# Shaping a minibinder against a RelE/StbE family toxin

A tryptophan flanked by aspartates stands out in this site, which also offers several arginines and a patch of leucines. The target is a RelE/StbE family mRNA interferase toxin from a Candidatus Bathyarchaeota archaeon, and the binder is a 90-residue miniprotein.

Target sequence: MWRIIITTTFKQRYKQLNGTLIERVDEATRTLTEAENPLRLGEPKKGRLRGAYGYPISRACRILYTLDWDEQTIHLLRVCAHKQVYR

Starting binder: MSFEEELEEFLNKGLEKEFSLKGNGKKLIVSVFEDEEDPGEYDVFVQMIKGKRSIGEAELEIFSDPKEAFKEFKKKIKEFKKKFEKFVKQ

Predicted structure:
Amino acid sequence: MWRIIITTTFKQRYKQLNGTLIERVDEATRTLTEAENPLRLGEPKKGRLRGAYGYPISRACRILYTLDWDEQTIHLLRVCAHKQVYR
Amino acid sequence: MSFEEELEEFLNKGLEKEFSLKGNGKKLIVSVFEDEEDPGEYDVFVQMIKGKRSIGEAELEIFSDPKEAFKEFKKKIKEFKKKFEKFVKQ
């Protein structure tokens, strides 16, 4: 089971989510922590965010995360893009 | 180069910049760039890499003002240079 570390940015965006999205994010976080390889559950980012992965929450919202195998830790970096918060 | 000269270069050269260090098979990358999914948002991304699929400490901060993003980029370099020295020794 993976440990979770939440960045300030993730926490700030999480607080702005509606209740339905919060429930999906909480379930997604649990799913990620229970996986043998959480990177297989997400889509690898390209370009400037290379090294991070996106786990889908909805058609328009993803969890951006990275993985530390030695510490068995998932870093949650961002949830949803800015545009998603307005919807 | 002064902070103001570096800031002016950042603002004139496409609103992106990267700093990296390597040591003992590990890498620190600190970057600032305009987000591809949210135009007008500027990301400061920090990652300490210890393998193809393993990233130690990582951070992402997001700004609407590119000058503030650049200030944070410089701050993270200073902070994470020290952390990287310890990370290399692990």
């Amino acid at each position: 089971m993976w440990r979770i570390i939440i960045t300030t940015t993730f926490k700030q965006r999480y607080k702005q989510l509606n209740g339905t999205l919060i429930e999906r994010v909480d379930e997604a976080t649990r799913t990620l922590t229970e996986a043998e390889n959480p990177l297989r559950l997400g889509e690898p980012k390209k370009g400037r965010l290379r090294g991070a992965y996106g786990y889908p929450i909805s058609r328009a919202c993803r969890i951006l995360y990275t993985l530390d195998w030695d510490e068995q830790t998932i870093h949650l970096l961002r949830v949803c893009a800015h545009k998603q918060v307005y919807r | 180069m002064s902070f103001e000269e570096e800031l002016e270069e950042f603002l004139n050269k496409g609103l992106e910049k990267e700093f990296s260090l390597k040591g003992n098979g590990k890498k620190l990358i600190v970057s600032v760039f305009e987000d591809e999914e949210d135009p007008g948002e500027y990301d400061v991304f920090v990652q300490m890499i210890k393998g193809k699929r393993s990233i130690g400490e990582a951070e992402l901060e997001i700004f609407s003002d590119p000058k503030e993003a650049f200030k944070e980029f410089k701050k993270k370099i200073k902070e994470f240079k020290k952390k990287f020295e310890k990370f290399v020794k692990q």

All structures and outcomes here are computed predictions about the interface, not measurements. Each step applies changes to the reference, the best design so far, which at first is the starting binder. Residues belong to the binder unless marked as the target's.

## Q47->M + L60->Q + I62->L

Q47 hydrogen-bonds to the backbone of target R50, L60 rests against target L77 and R78, and I62 meets target T9 and R78. How do methionine, glutamine and leucine compare?

The result is a predicted loss. M47 lies against target G51 without the hydrogen bond, Q60 bonds to target R78 but leaves target L77, and L62 leaves target T9. Either the missing backbone bond or a polar group among the leucines could be responsible.

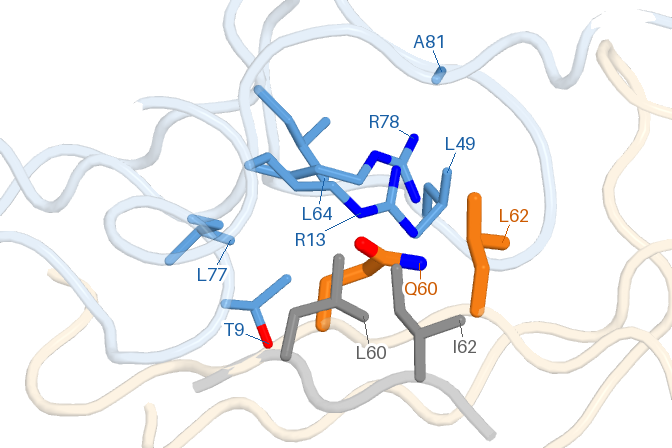
L60->Q and I62->L near target T9, L77 and R78, with old side chains gray, new ones orange and target residues blue. These views use one predicted model apiece and draw its polar contacts as dashes; the discussion ignores those that don't recur across predictions.

## E16->R + D35->M + P39->A

E16 and D35 form salt bridges with target R48 and R78 respectively, while P39 grazes target K83. What happens with arginine, methionine and alanine?

This is expected to be a much weaker binder. R16 puts positive charge beside target R48, M35 settles on target L49, and E37 also loses its bridge to target R78. A new backbone bond from A39 to target K83 apparently cannot offset the lost charge pairing.

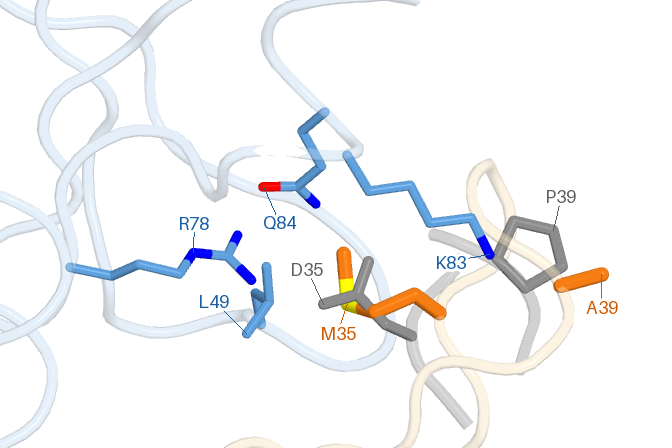
D35->M and P39->A beside target L49, R78 and K83.

## E41->N + S54->W + L60->I

E41 touches target H82, S54 bonds to the backbone of target W69, and L60 lies against target L77 and R78. What do asparagine, tryptophan and isoleucine bring?

They bring a large predicted loss. I60 keeps the leucine's contacts, but N41 disengages, and neither W54 nor R53 bonds to target W69. Tryptophan may be too bulky for a spot where a short polar group reaches the backbone.

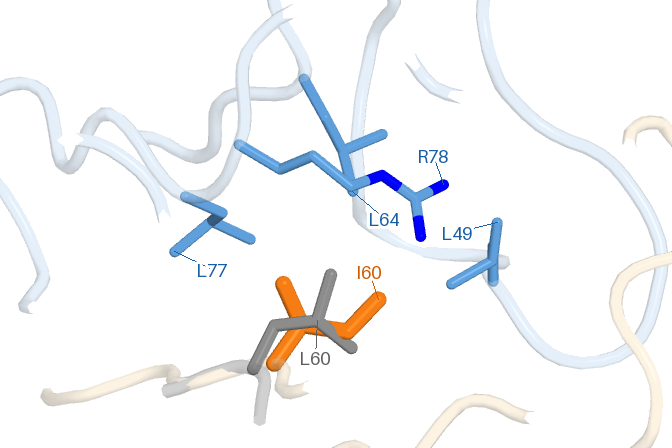
L60->I among target L64, L77 and R78.

## D38->Y + I55->K + A58->H

D38 bonds to the backbone of target H82. I55 touches target G51 and T66 and pairs backbone to backbone with target L67, while A58 makes only glancing contacts. How do tyrosine, lysine and histidine fare?

The predicted loss is large. Y38 moves onto target R78 and H58 meets target T66. K55 bridges to target D70 but gives up the backbone pairing, and neighboring bonds to target W69 vanish, suggesting that the binder's fourth strand is displaced.

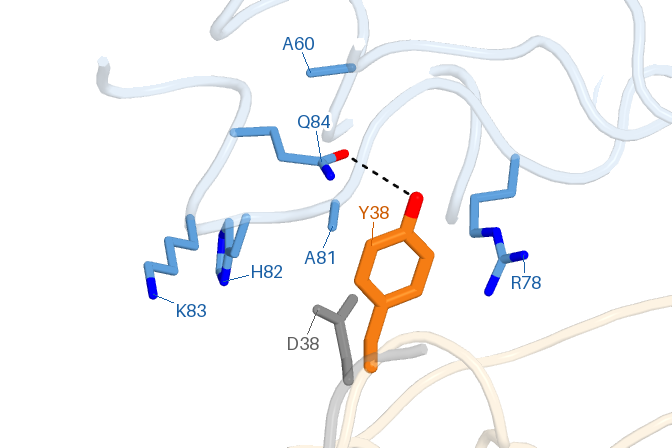
D38->Y near target R78, A81 and H82.

## E41->D + K50->A + R53->K

E41 leans on target H82, K50 bridges to target D68 and D70, and the R53 backbone bonds to target W69. What if they become aspartate, alanine and lysine?

A weaker binder is expected. D41 gains bridges to target R13 and K83, but A50 cannot pair with the aspartates and K53 only skims target W69. The losses around the tryptophan probably outweigh the new bridges.

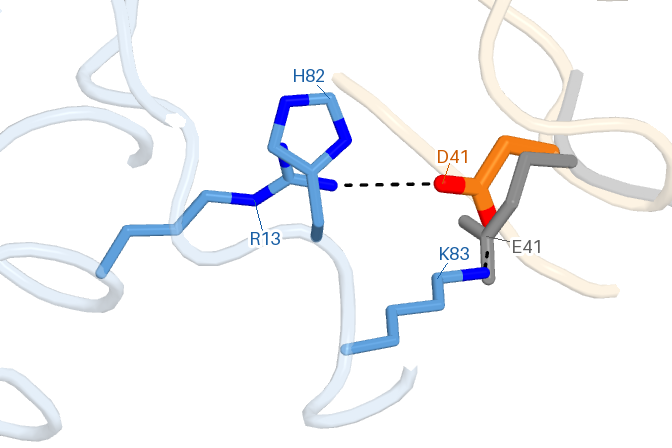
E41->D with target R13, H82 and K83.

## R53->K + G56->T + A58->I

The backbones of R53 and G56 bond to target W69 and H75 respectively, and A58 brushes target T66 and L77. What follows from lysine, threonine and isoleucine?

A large predicted loss follows. I58 reaches target H75 and L77, and K53 rests on target W69, but both backbone bonds disappear, as does the Q47 bond to target R50. The branched side chains may crowd the fourth strand against the target.

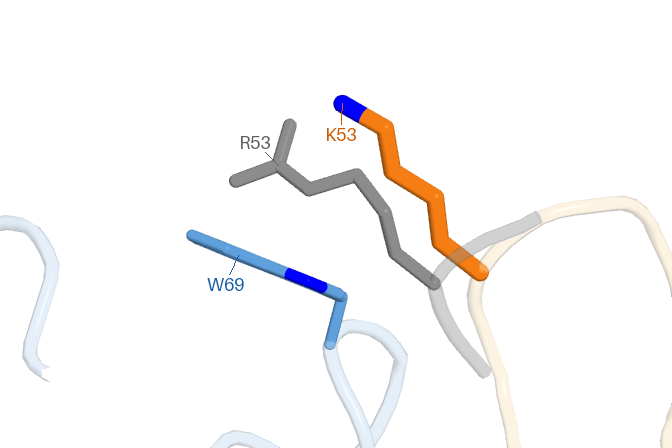
R53->K beside target W69, with the old binder overlaid on the new pose.

## D38->N + D43->L + G56->A

D38 contacts target A81 and H82, D43 just reaches target R78, and the G56 backbone bonds to target H75. How do asparagine, leucine and alanine perform?

They give a predicted gain, and this design becomes the reference. N38 bonds to the backbone of target A81, while L43 and A56 make only light contact. Elsewhere, A58 settles against target L77, K13 bonds to target R48 and E16 bridges to target R50. Leucine plausibly suits the surroundings of target L49 better than aspartate, though no single change can be credited.

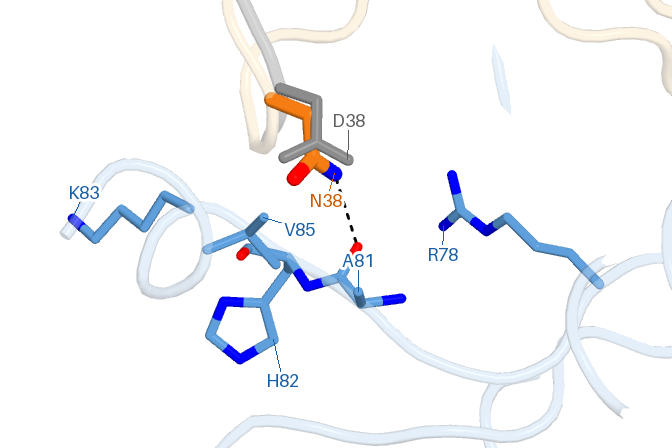
D38->N next to target A81 and H82.

## K50->F + R53->I + A58->I

In the reference, K50 bridges to target D68 and D70, R53 touches target L39, and A58 meets target L77. What is the effect of phenylalanine and two isoleucines?

The design is expected to bind far more weakly. I53 gains a backbone bond to target W69 and I58 adds contact with target H75, but F50 disengages, and Q47 and S54 lose their bonds to the target backbone. Extra nonpolar contact seems a poor substitute for these polar links.

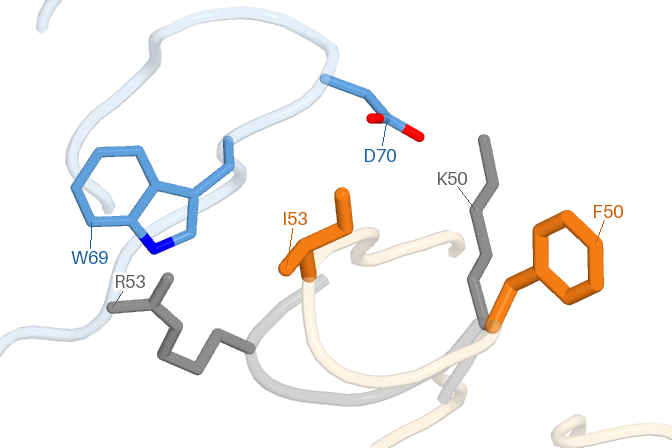
R53->I and K50->F near target W69 and D70, with the old binder overlaid on the new pose.

## K13->N + L15->K + F45->M

The K13 backbone bonds to target R48, which L15 grazes, and F45 covers target L49 and L77. Where do asparagine, lysine and methionine leave the design?

Predicted binding is about the same, so the reference stays. N13 and K15 have no stable contact, while M45 still touches target L49. Position 45 apparently need not be aromatic.

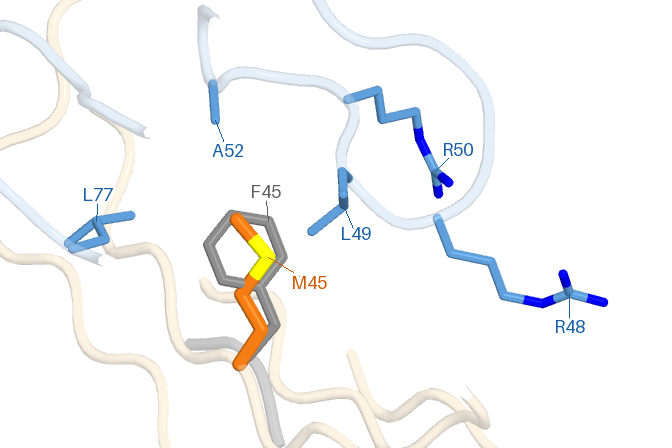
F45->M near target L49 and L77.

## L15->D + R53->T + E57->H

L15 brushes target R48, R53 rests on target L39, and E57 skims target H75. What comes of aspartate, threonine and histidine?

There is no clear predicted gain or loss, and the changes are not kept. D15 is out of contact, while T53 and H57 touch only lightly. These side chains appear peripheral, although a new bridge from E36 to target R48 may mask losses elsewhere.

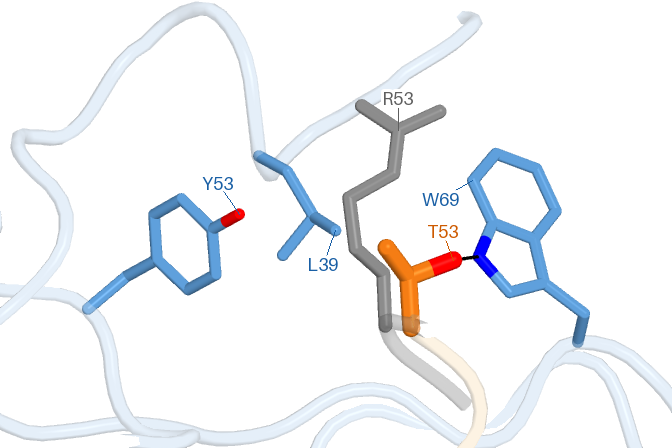
R53->T with target L39, Y53 and W69.

## F45->W + Q47->S + I62->L

F45 sits against target L49 and L77, Q47 bonds to the backbone of target R50, and I62 meets target T9 and R78. How do tryptophan, serine and leucine compare?

This is expected to be a weaker binder. W45 adds a bond to the backbone of target R48, but S47 loses contact and L62 loosens. Either could explain the result, and as in the first step, their effects cannot be separated.

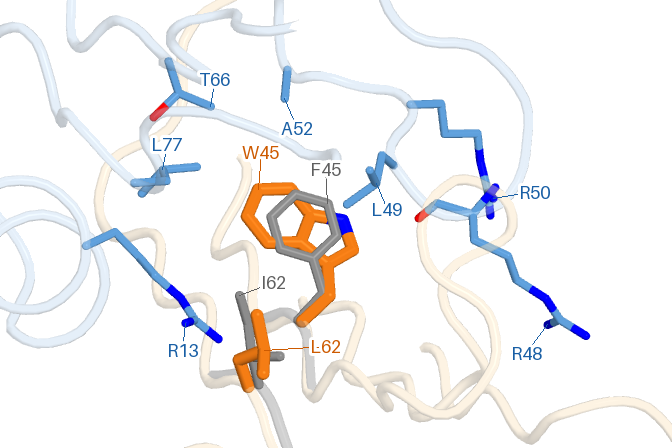
F45->W and I62->L with target R13, R48, L49 and L77.

## K13->P + F33->V + Q47->R

K13 bonds to target R48, F33 lies over target R48 and L49, and Q47 holds the backbone of target R50. What happens with proline, valine and arginine?

The prediction is essentially level, leaving the reference in place. P13 loses contact, but V33 keeps the ring's partners. R47 bonds to the backbone of target R48 and R50, which may balance its nearness to the latter's positive charge.

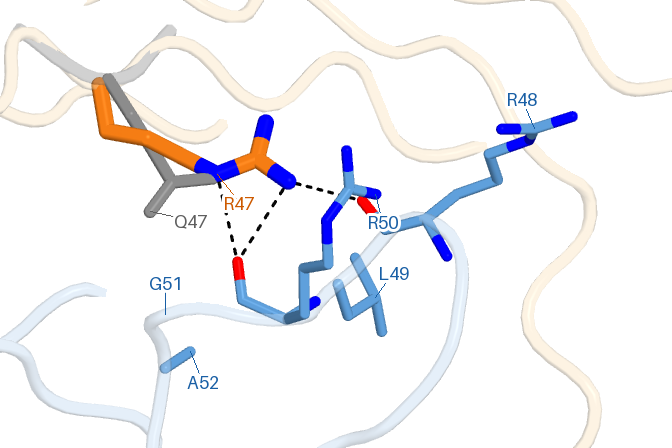
Q47->R beside target R48, R50 and G51.

## L15->I + F33->H + F45->S

L15 grazes target R48, while F33 and F45 both press against target L49. What do isoleucine, histidine and serine do here?

They produce a predicted loss. I15 and H33 keep their predecessors' contacts, but S45 leaves target L77 and scarcely reaches target L49. Since methionine is tolerated at 45, lost nonpolar bulk is a likely cause.

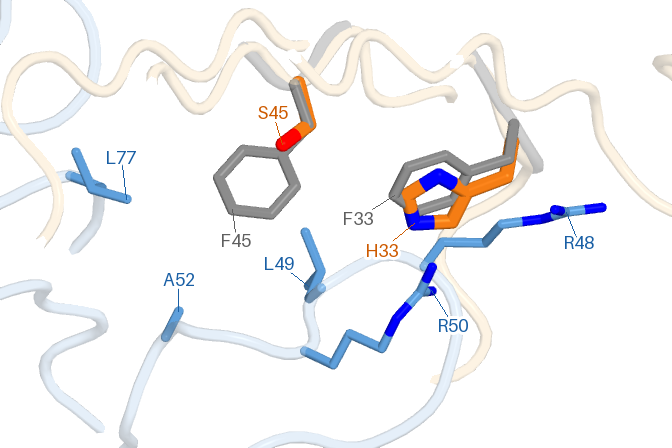
F33->H and F45->S around target R48, L49 and L77.

## S54->N + E59->D + D65->S

S54 bonds to the backbone of target W69, E59 brushes target L77, and D65 has no lasting contact. How do asparagine, aspartate and serine fare?

A stronger binder is expected, and it becomes the reference. N54 hydrogen-bonds to target D68 and to the backbone of target W69 and D70, while L60 regains target L77. With D59 hardly touching and S65 out of contact, the asparagine amide is the likeliest contributor, though it is not tested alone.

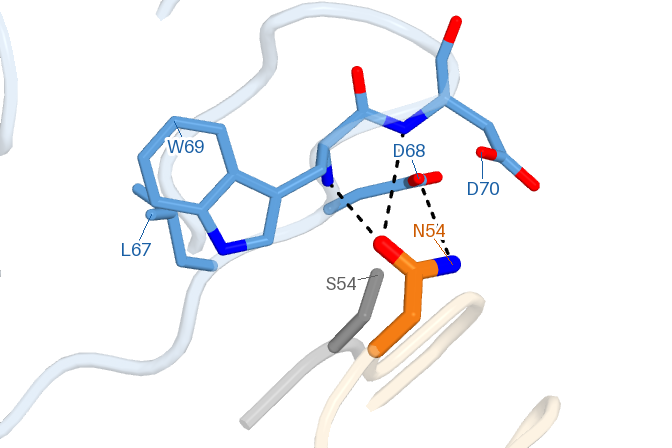
S54->N against target D68, W69 and D70.

## L43->A + E57->R + I62->T

L43 now rests on target L49, E57 skims target H75, and I62 contacts target T9 and R78. What results from alanine, arginine and threonine?

The outcome is a predicted loss. A43 falls out of contact, R57 remains marginal, and T62 trades its packing for a hydrogen bond to target R13. L60 also leaves target L77, so thinner hydrophobic contact is a plausible cause.

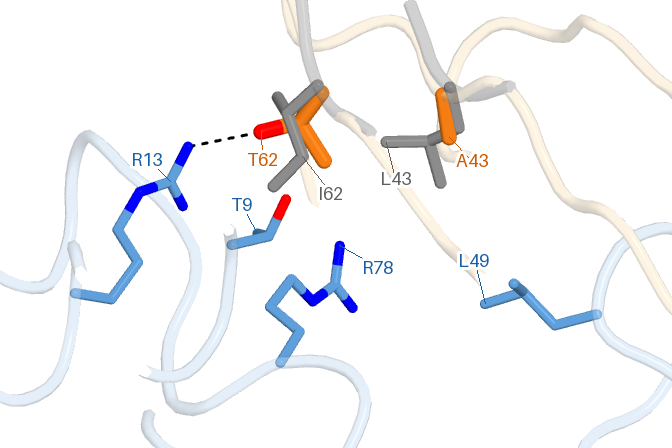
I62->T and L43->A near target T9, R13, L49 and R78.

## F33->Y + L43->M + N54->H

F33 and L43 share target L49, and N54 bonds to target D68, W69 and D70. What if tyrosine, methionine and histidine take their places?

A much weaker binder is predicted. Y33 and M43 both leave target L49, H54 loses the asparagine's bonds, and I55 no longer pairs with target L67. The histidine ring may fit poorly here, although uncovering the target leucine could matter too.

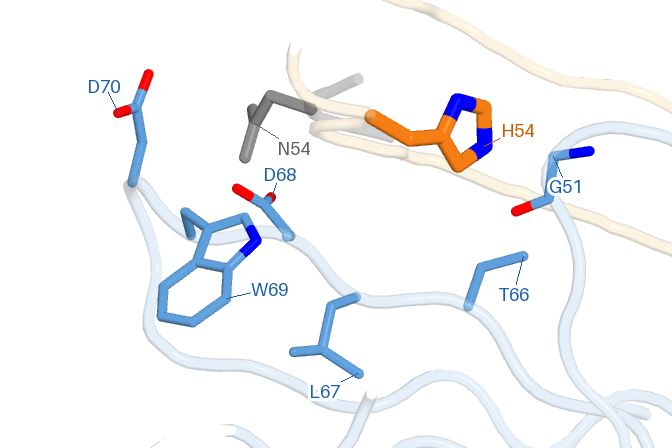
N54->H by target L67, D68, W69 and D70.

## E41->M + N54->I + A56->N

E41 now bridges to target R13, N54 bonds around target W69, and A56 lightly touches target D68 and H75. How do methionine, isoleucine and asparagine perform?

They lead to a large predicted loss. M41 disengages, I54 merely rests on target D70, and N56 adds no firm contact, while A58 leaves target T66 and L77. The nonpolar side chains at 41 and 54 cannot make the earlier polar links, which probably contributes.

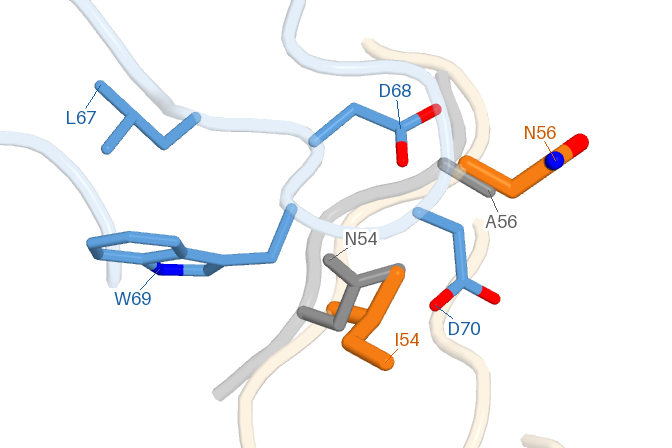
N54->I and A56->N near target D68, W69 and D70.

## What this target wants from a binder

The best design overall carries D38->N + D43->L + G56->A, followed by S54->N + E59->D + D65->S.

Final binder: MSFEEELEEFLNKGLEKEFSLKGNGKKLIVSVFEDEENPGEYLVFVQMIKGKRNIAEADLEIFSSPKEAFKEFKKKIKEFKKKFEKFVKQ

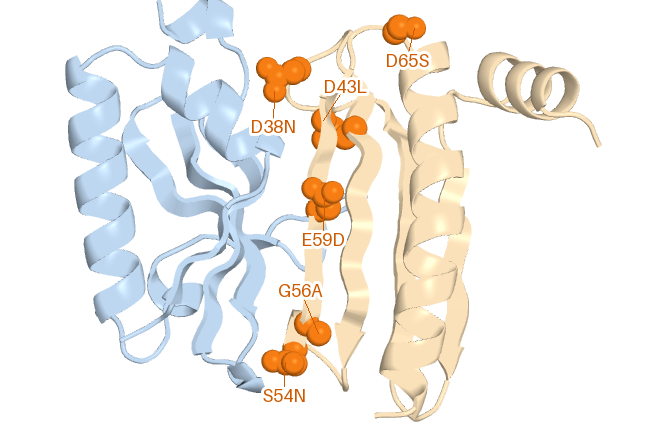
The final complex, with the target pale blue, the binder pale orange and side chains that differ from the start as orange spheres.

Because the changes come in groups, preferences at single positions are inferences. Beside target W69, the predictions favor a compact hydrogen-bonding side chain at 54, with asparagine in the best design. They also favor lysine at 50 facing target D70, and I55 with its backbone paired to target L67.

Over target L49, they favor nonpolar side chains at 33, 43 and 45, with some freedom of shape, and a side chain at 47 that can bond to the backbone of target R50. L60 and I62 extend the nonpolar contact across target L77, R78 and T9. The acidic E16, D35, E37 and E41 complement target R48, R78, K45 and R13, while N38 bonds to the backbone of target A81.

The predictions disfavor rings or nonpolar groups at 54, side chains larger than alanine at 56 and 58, small ones at 43 and 45, and removing the charges that pair with the target's arginines and aspartates.